# Tuning a nanobody against an OsmC family peroxiredoxin

The target is an OsmC family peroxiredoxin from Cytophagales. The nanobody sits at a site where helical phenylalanines and strand leucines meet loops carrying charged side chains. All structures and binding effects here come from computer models, not measurements.

Target sequence: MKQHKAKAQWNGSLKEGNGEFETGRGNVKTGYSFASRFGDDTKATSPEELIGAAHAGCFSMFLSALVDKQNLKADYIKTNADVTLGETDGAPTILKIALTTEAKIPNMQDSDFQKLVKDAKTGCPVSKALASVPEITVSATLTE

Starting nanobody: EVQLVESGGGLVQAGGSLRLSCVASGIGASVILMAWYRQPPGNERDWVATILNSSTRYADSVKGRFTVSRDNAKNTLYLQMNSLEPEDTATYYCWDVILRIWGQGTLVTVSS

Predicted structure:
Amino acid sequence: MKQHKAKAQWNGSLKEGNGEFETGRGNVKTGYSFASRFGDDTKATSPEELIGAAHAGCFSMFLSALVDKQNLKADYIKTNADVTLGETDGAPTILKIALTTEAKIPNMQDSDFQKLVKDAKTGCPVSKALASVPEITVSATLTE
Amino acid sequence: EVQLVESGGGLVQAGGSLRLSCVASGIGASVILMAWYRQPPGNERDWVATILNSSTRYADSVKGRFTVSRDNAKNTLYLQMNSLEPEDTATYYCWDVILRIWGQGTLVTVSS
Repeated sequence: MKQHKAKAQWNGSLKEGNGEFETGRGNVKTGYSFASRFGDDTKATSPEELIGAAHAGCFSMFLSALVDKQNLKADYIKTNADVTLGETDGAPTILKIALTTEAKIPNMQDSDFQKLVKDAKTGCPVSKALASVPEITVSATLTE
Repeated sequence: EVQLVESGGGLVQAGGSLRLSCVASGIGASVILMAWYRQPPGNERDWVATILNSSTRYADSVKGRFTVSRDNAKNTLYLQMNSLEPEDTATYYCWDVILRIWGQGTLVTVSS
């Protein structure tokens, strides 16, 4: 069993305050605010962006392991996440996570790749942790 | 403290139109993530529409007839109601989704 730690601090009021996320090892430290989460500020992050990054990272790593089991090796797996924040039943809710993946895997057939993508979507621990999100999708392309 | 005040309700004939306003006031007031609800006489509050920034979502019963919008400069949320039906008769409330605050309500009566 392995523990991973993280922390956050919020300063001030909801609209005018600011916050900071920090991973437990201190190698990722970044700010967020009302404006970056709900409004148009693009210079700070949000809880939803961190969820997206965690999901994209977990998915890519898990897919890489499935590729290894086929005795192949990926040159790269690039995954983008689009996390949709909205509202359900009068409360703020994450409604959707859309993953878009591009991978370069010499000698892999597309049909086999798509099977592994499906398995990675369901098998990834972060996908399992986010199962309450009503819609999670993966669209994956195998490039040359 | 933040307060929400709705206005623009009234009596209108079926097929008519009304525009409701919800003004958010107070330190920290915002209309970035807001919803409209309505309570028909003797019934529970029903969800009507939600707006987050520029993204909107509507109940099936009002799609194509109602439009939610907001004006940041005025801290005001709007509900444009077209092609009104007697079934739209209700007290309309705005709801701040983040702060969990209701407005006072404005009555809309649609006569046939």

Residues are numbered sequentially along each chain, with no antibody numbering scheme. Each variant builds on the best design so far, initially the starting nanobody, and is compared with it.

## L52Y/I98W

Binder L52 in CDR2 rests against target F38 and L85, and I98 in CDR3 against target F34 and F38. Is L52Y/I98W predicted to bind worse or better than the starting design?

Far worse, and it is dropped. No reliable binding pose emerges. The larger rings may crowd the target's phenylalanines, but either substitution could be responsible.

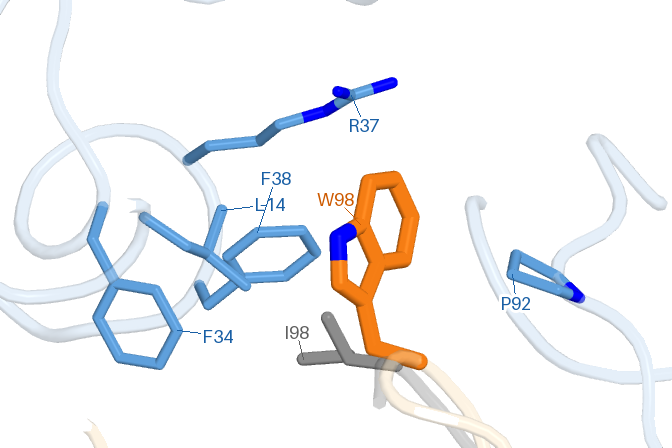
Binder I98W near target L14, F34, F38 and P92, with the old side chain gray, the new one orange and target residues blue. These views use one predicted model apiece and draw its polar contacts as dashes; some don't hold up in repeat predictions, and the text doesn't count them.

## G28Q/I98L

Binder G28 in CDR1 grazes target K15, while I98 lies against target F34 and F38. If we introduce G28Q/I98L, should we expect the binder to improve?

Yes, improvement is expected, and both substitutions carry forward. L98 keeps the phenylalanine contacts and reaches target L14, while Q28 only brushes target S13, L14 and K15. Binder R57 also meets target L95. Leucine may fit the hydrophobic patch better, though this pair alone cannot assign the credit.

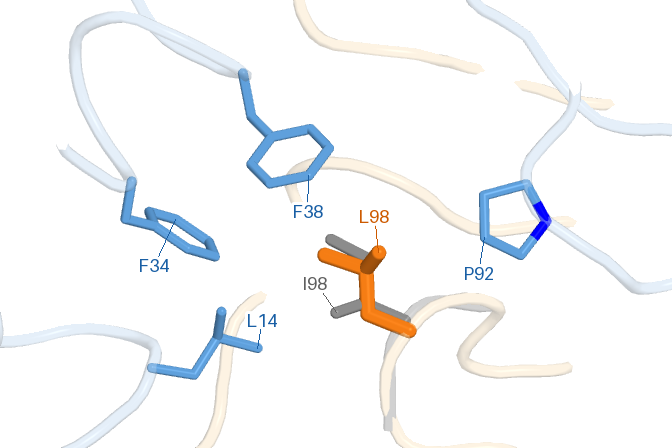
Binder I98L beside target L14, F34, F38 and P92.

## L98I

Binder L98 now contacts target L14, F34 and F38. Does L98I push the predicted affinity up or down?

Down, so leucine stays. Isoleucine holds the phenylalanines but loses L14, and binder R57 leaves target L95. Binder Q28 gains a hydrogen bond to the target K15 backbone and L33 settles against target F38, without making up the difference. Since leucine and isoleucine are isomers, shape probably explains the preference.

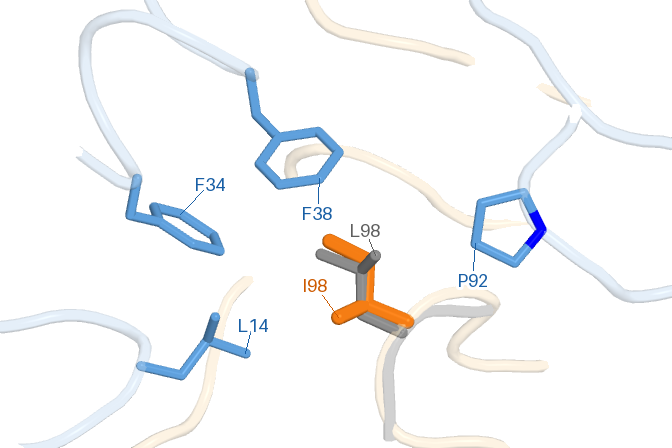
Binder L98I beside target L14, F34, F38 and P92.

## I32V

Binder I32 in CDR1 also leans on target F34 and F38. Does I32V strengthen the modelled binding?

No, predicted binding gets weaker, and isoleucine stays. Valine touches the same residues, so the contacts do not explain the decline. Being a carbon smaller, it may fit less snugly in this particular design.

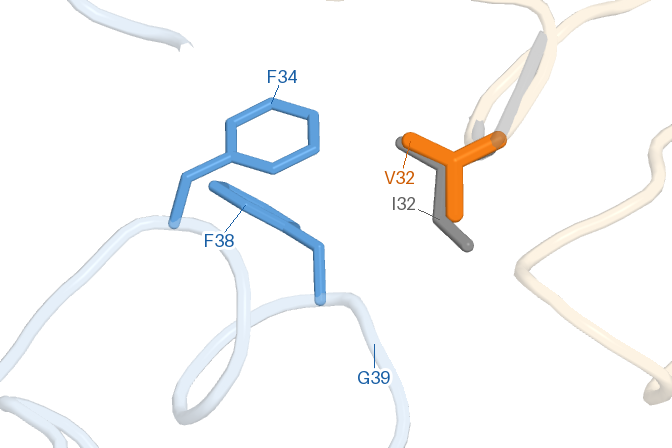
Binder I32V with target F34, F38 and G39.

## S30I/L33K

In CDR1, binder S30 skims target F34, and L33 lightly touches target F38, E87 and P92. Is S30I/L33K expected to bind worse than the best design so far?

Yes, much worse, and neither substitution is kept. The nanobody cannot be placed with confidence. Lysine could in principle pair with E87, but burying its charge near F38 and P92 may cost more than that returns. Isoleucine at position 30 could also contribute.

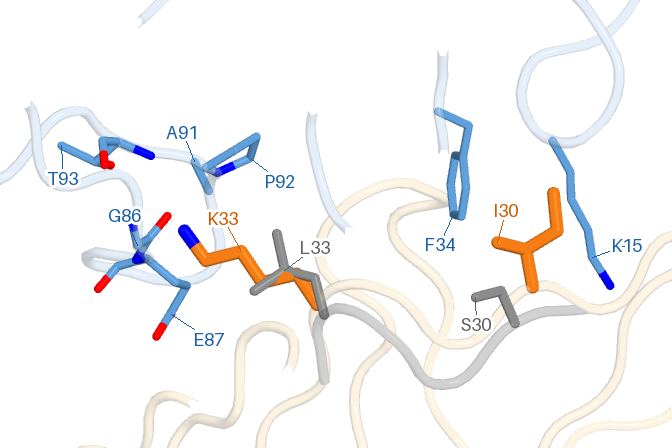
Binder S30I/L33K laid onto the earlier design's pose, near target K15, F34, E87 and P92.

## L33F

Binder L33 makes only glancing contact with target F38, E87 and P92. Should we expect an improvement from L33F?

Yes, the prediction improves, and F33 joins the best design so far. Its ring nestles against target F38, G86, E87 and P92. A larger nonpolar side chain probably fills space that leucine leaves open between the target's helix and loop.

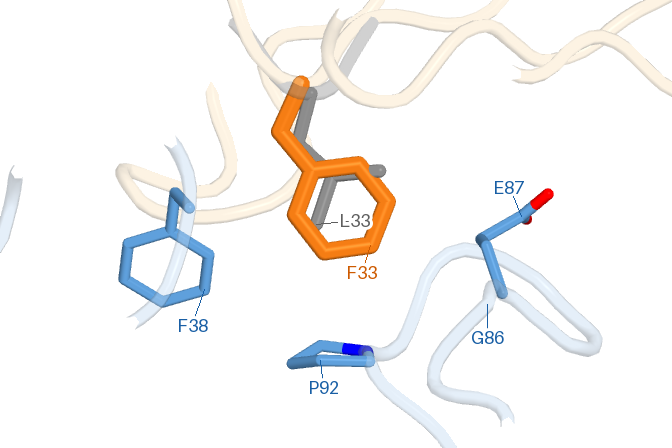
Binder L33F among target F38, G86, E87 and P92.

## S30A/I32V

Binder S30 hardly reaches target F34, whereas I32 sits against both F34 and F38. Which way does S30A/I32V move the computed affinity?

Down, and the pair is set aside. A30 grazes target K15 and F34, and V32 retains both phenylalanine contacts. The decline agrees with the earlier result for I32V alone, leaving the effect of S30A unknown.

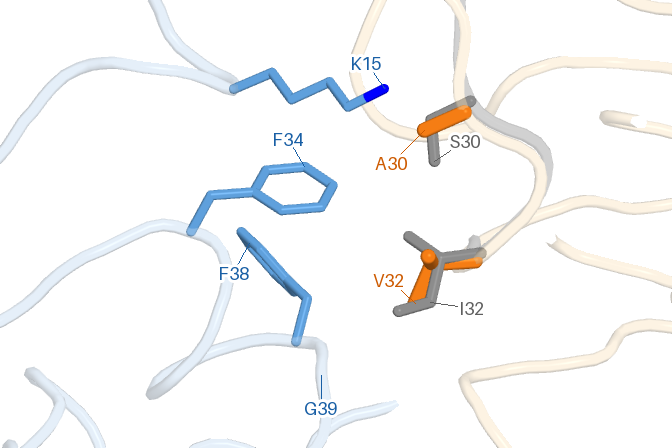
Binder S30A/I32V with target K15, F34, F38 and G39.

## Q28G/N53G

Binder Q28 brushes the target loop from S13 to E16. N53 in CDR2 lies against target G39 and hydrogen-bonds to D40. Does Q28G/N53G strengthen predicted binding?

No, it is predicted to weaken, so Q28 and N53 remain. G28 has only faint contact with target K15, as does G53 with target F38. Losing the D40 hydrogen bond is a plausible cause, and glycines may also loosen the binder's loops, but the two substitutions cannot be separated here.

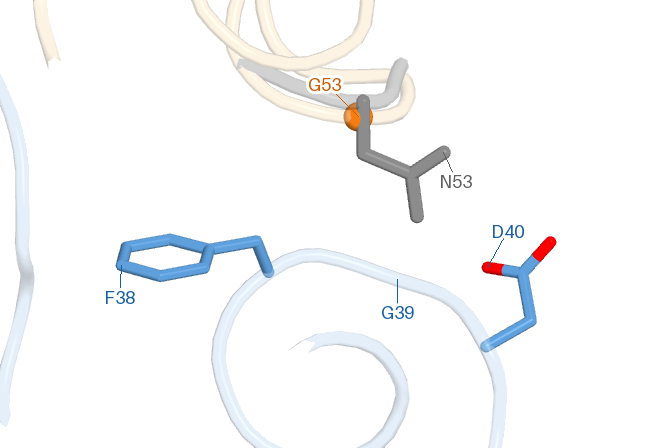
Binder N53G beside target F38, G39 and D40.

## N53Y

Binder N53 meets target G39 and D40 with a compact amide side chain. Is the N53Y variant predicted to be a worse or a better binder?

Far worse, and it is not kept. Tyrosine contacts G39 and D40 and still hydrogen-bonds to D40, while binder Q28 gains a hydrogen bond to the target K15 backbone. These contacts do not account for the drop. The bulky ring may simply be hard to accommodate.

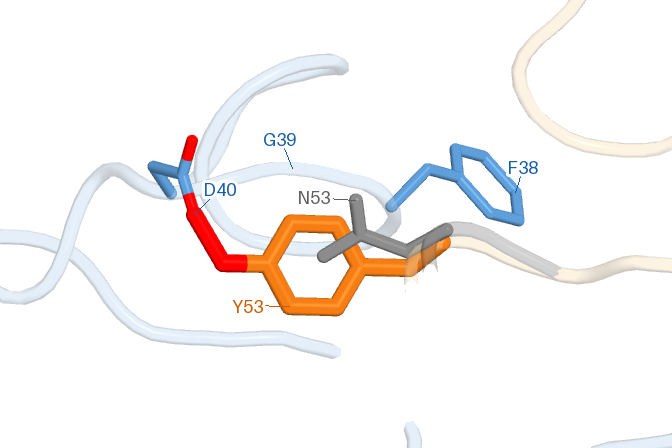
Binder N53Y beside target F38, G39 and D40.

## A35R

Binder A35 in CDR1 only just reaches target E87. If we introduce A35R, should we expect tighter binding?

No, expect a steep decline, so alanine stays. Arginine forms a salt bridge with E87 and presses against target D89 and G90, and binder R57 also pairs with E87. However, binder Y37 and W47 lose their hydrogen bonds to E87, and Y37 loses its bond to the target G90 backbone. The long side chain apparently disrupts a framework network worth more than the new charge pairs.

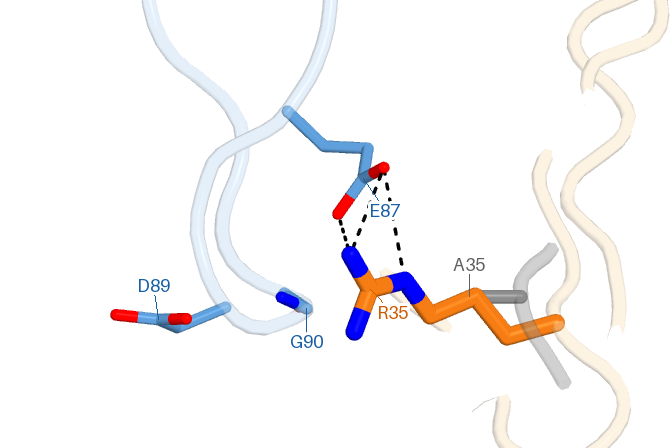
Binder A35R with target E87, D89 and G90.

## V97A

Binder V97 in CDR3 fits against target E87, A91 and P92. Does V97A raise or lower the expected affinity?

It lowers the expected affinity sharply, and valine is retained. Alanine merely skims target G90 and P92. Removing valine's branches probably leaves a gap against this target loop.

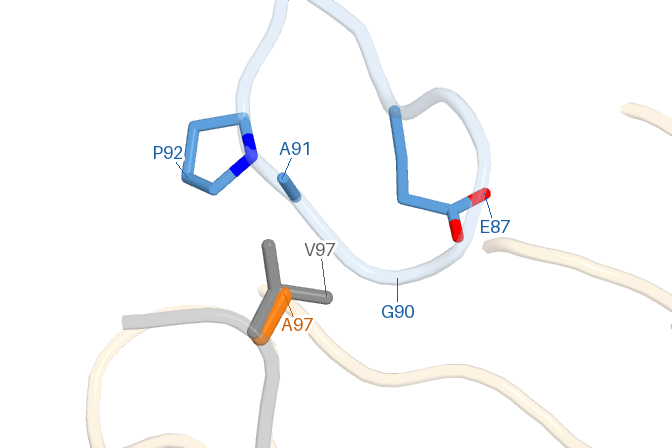
Binder V97A near target E87, G90, A91 and P92.

## L99D

Binder L99 in CDR3 has only light contact with target L14. Does L99D strengthen binding in the model?

Yes, modelled binding strengthens, and D99 carries forward. Aspartate forms a salt bridge with target K15. Binder Q28 replaces A29 in making a backbone hydrogen bond to K15, and Y37 gains packing against target E87. Meanwhile, binder V97 loses its packing with target A91, and L98 with target L14. Turning an underused leucine into a charge partner likely outweighs those losses.

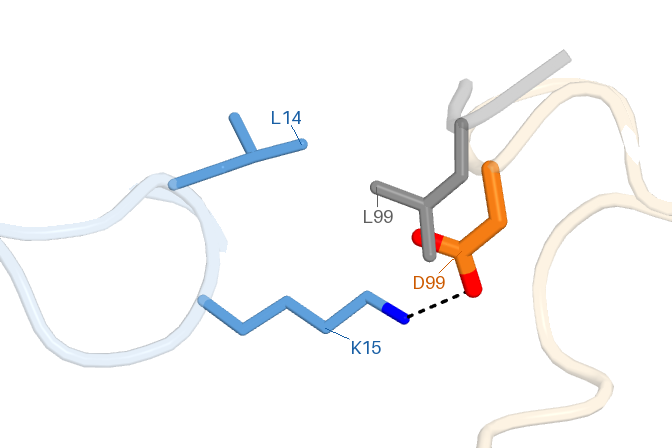
Binder L99D beside target L14 and K15.

## S30D/L98N

Binder S30 now grazes target K15, and L98 rests on target F34 and F38. Is S30D/L98N computed to bind worse than the best design so far, or better?

Much worse, and it is discarded. There is no trustworthy pose to inspect. A polar amide probably suits the aromatic patch poorly, although S30D may share the blame.

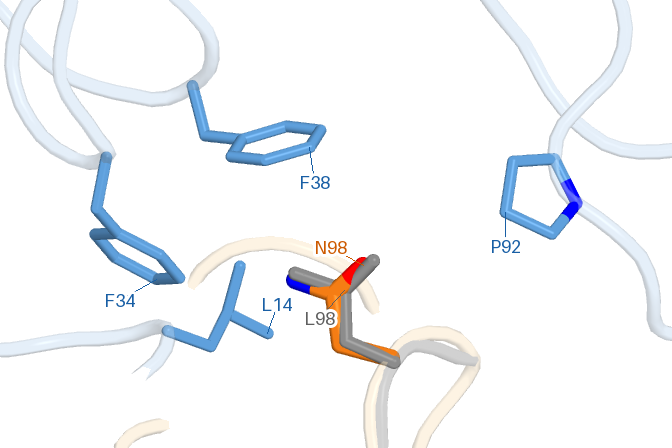
Binder L98N laid onto the earlier design's pose, near target L14, F34, F38 and P92.

## I32V alongside F33 and D99

Binder I32 still contacts target F34 and F38. With F33 and D99 in place, should we expect I32V to improve the binder?

No, expect no meaningful change, and I32 is kept. Valine again touches both phenylalanines. Its earlier cost seems to depend on the surrounding design, though the contacts do not show why.

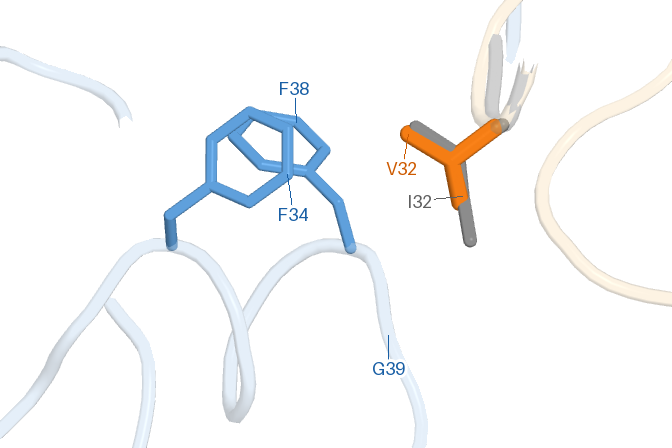
Binder I32V next to target F34, F38 and G39.

## L98R

Binder L98 offers a nonpolar surface to target F34 and F38. Does L98R send the predicted affinity up or down?

Far down, so leucine remains. The model finds no dependable placement for this variant. Because the substitution comes alone, the loss traces to position 98, where a long, charged side chain is probably costly to bury.

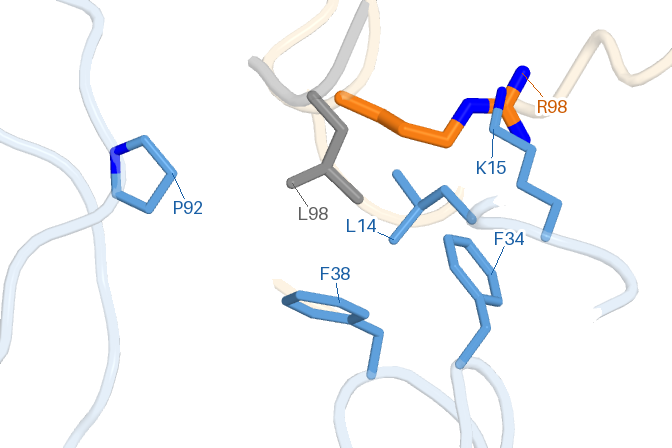
Binder L98R laid onto the earlier design's pose, near target L14, K15, F34 and F38.

## L52E/L98D

Binder L52 contacts target F38 and L85, and L98 contacts target F34 and F38. Is L52E/L98D expected to strengthen binding?

No, predicted binding becomes far weaker, and neither substitution is adopted. The pose is too uncertain to assign contacts. Both substitutions bring acids to hydrophobic surfaces, where shedding water is likely unfavorable, but their separate effects are unknown.

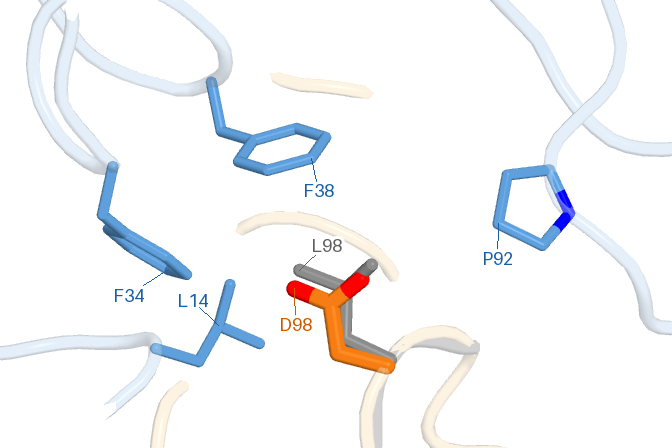
Binder L98D laid onto the earlier design's pose, near target L14, F34, F38 and P92.

## G28Q/L33F/I98L/L99D

The best design overall carries these four substitutions. It is predicted to bind far better than the starting nanobody, and its interface is modelled with confidence.

Final nanobody: EVQLVESGGGLVQAGGSLRLSCVASGIQASVIFMAWYRQPPGNERDWVATILNSSTRYADSVKGRFTVSRDNAKNTLYLQMNSLEPEDTATYYCWDVLDRIWGQGTLVTVSS

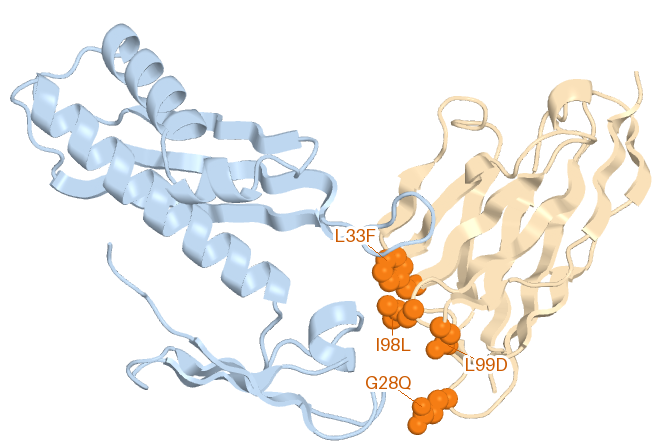
The whole final complex, with the target pale blue, the binder pale orange and the side chains of G28Q/L33F/I98L/L99D as orange spheres.

## What this target wants from a binder

The predictions favor well-fitted hydrophobic side chains around target F34 and F38, supplied by binder I32, F33, L52 and L98. Phenylalanine does better than leucine at position 33, and leucine better than isoleucine at 98. Isoleucine is the safer choice at 32, where valine at best matches it.

Along the target loop from G86 to P92, the favored arrangement combines packing from binder F33, W95 and V97 with hydrogen bonds. Binder Y37, W47 and T50 bond to target E87, while Y37 and W95 bond to the target G90 backbone. A small residue at binder position 35 appears to leave room for this network.

At the polar edges, the models favor an aspartate at binder position 99 facing target K15, and a compact asparagine at 53 bonding to target G39 and D40. Binder Q28 hydrogen-bonds to target K15 and E16 in the final model, though its own benefit is not established.

The predictions argue against charge at binder position 98, arginine at 35, tyrosine at 53 and trimming V97 to alanine. Paired substitutions also cast doubt on lysine at 33, glutamate at 52, asparagine at 98 and large aromatics at 52 or 98. A new salt bridge looks most useful where it leaves the core packing and hydrogen-bond network in place.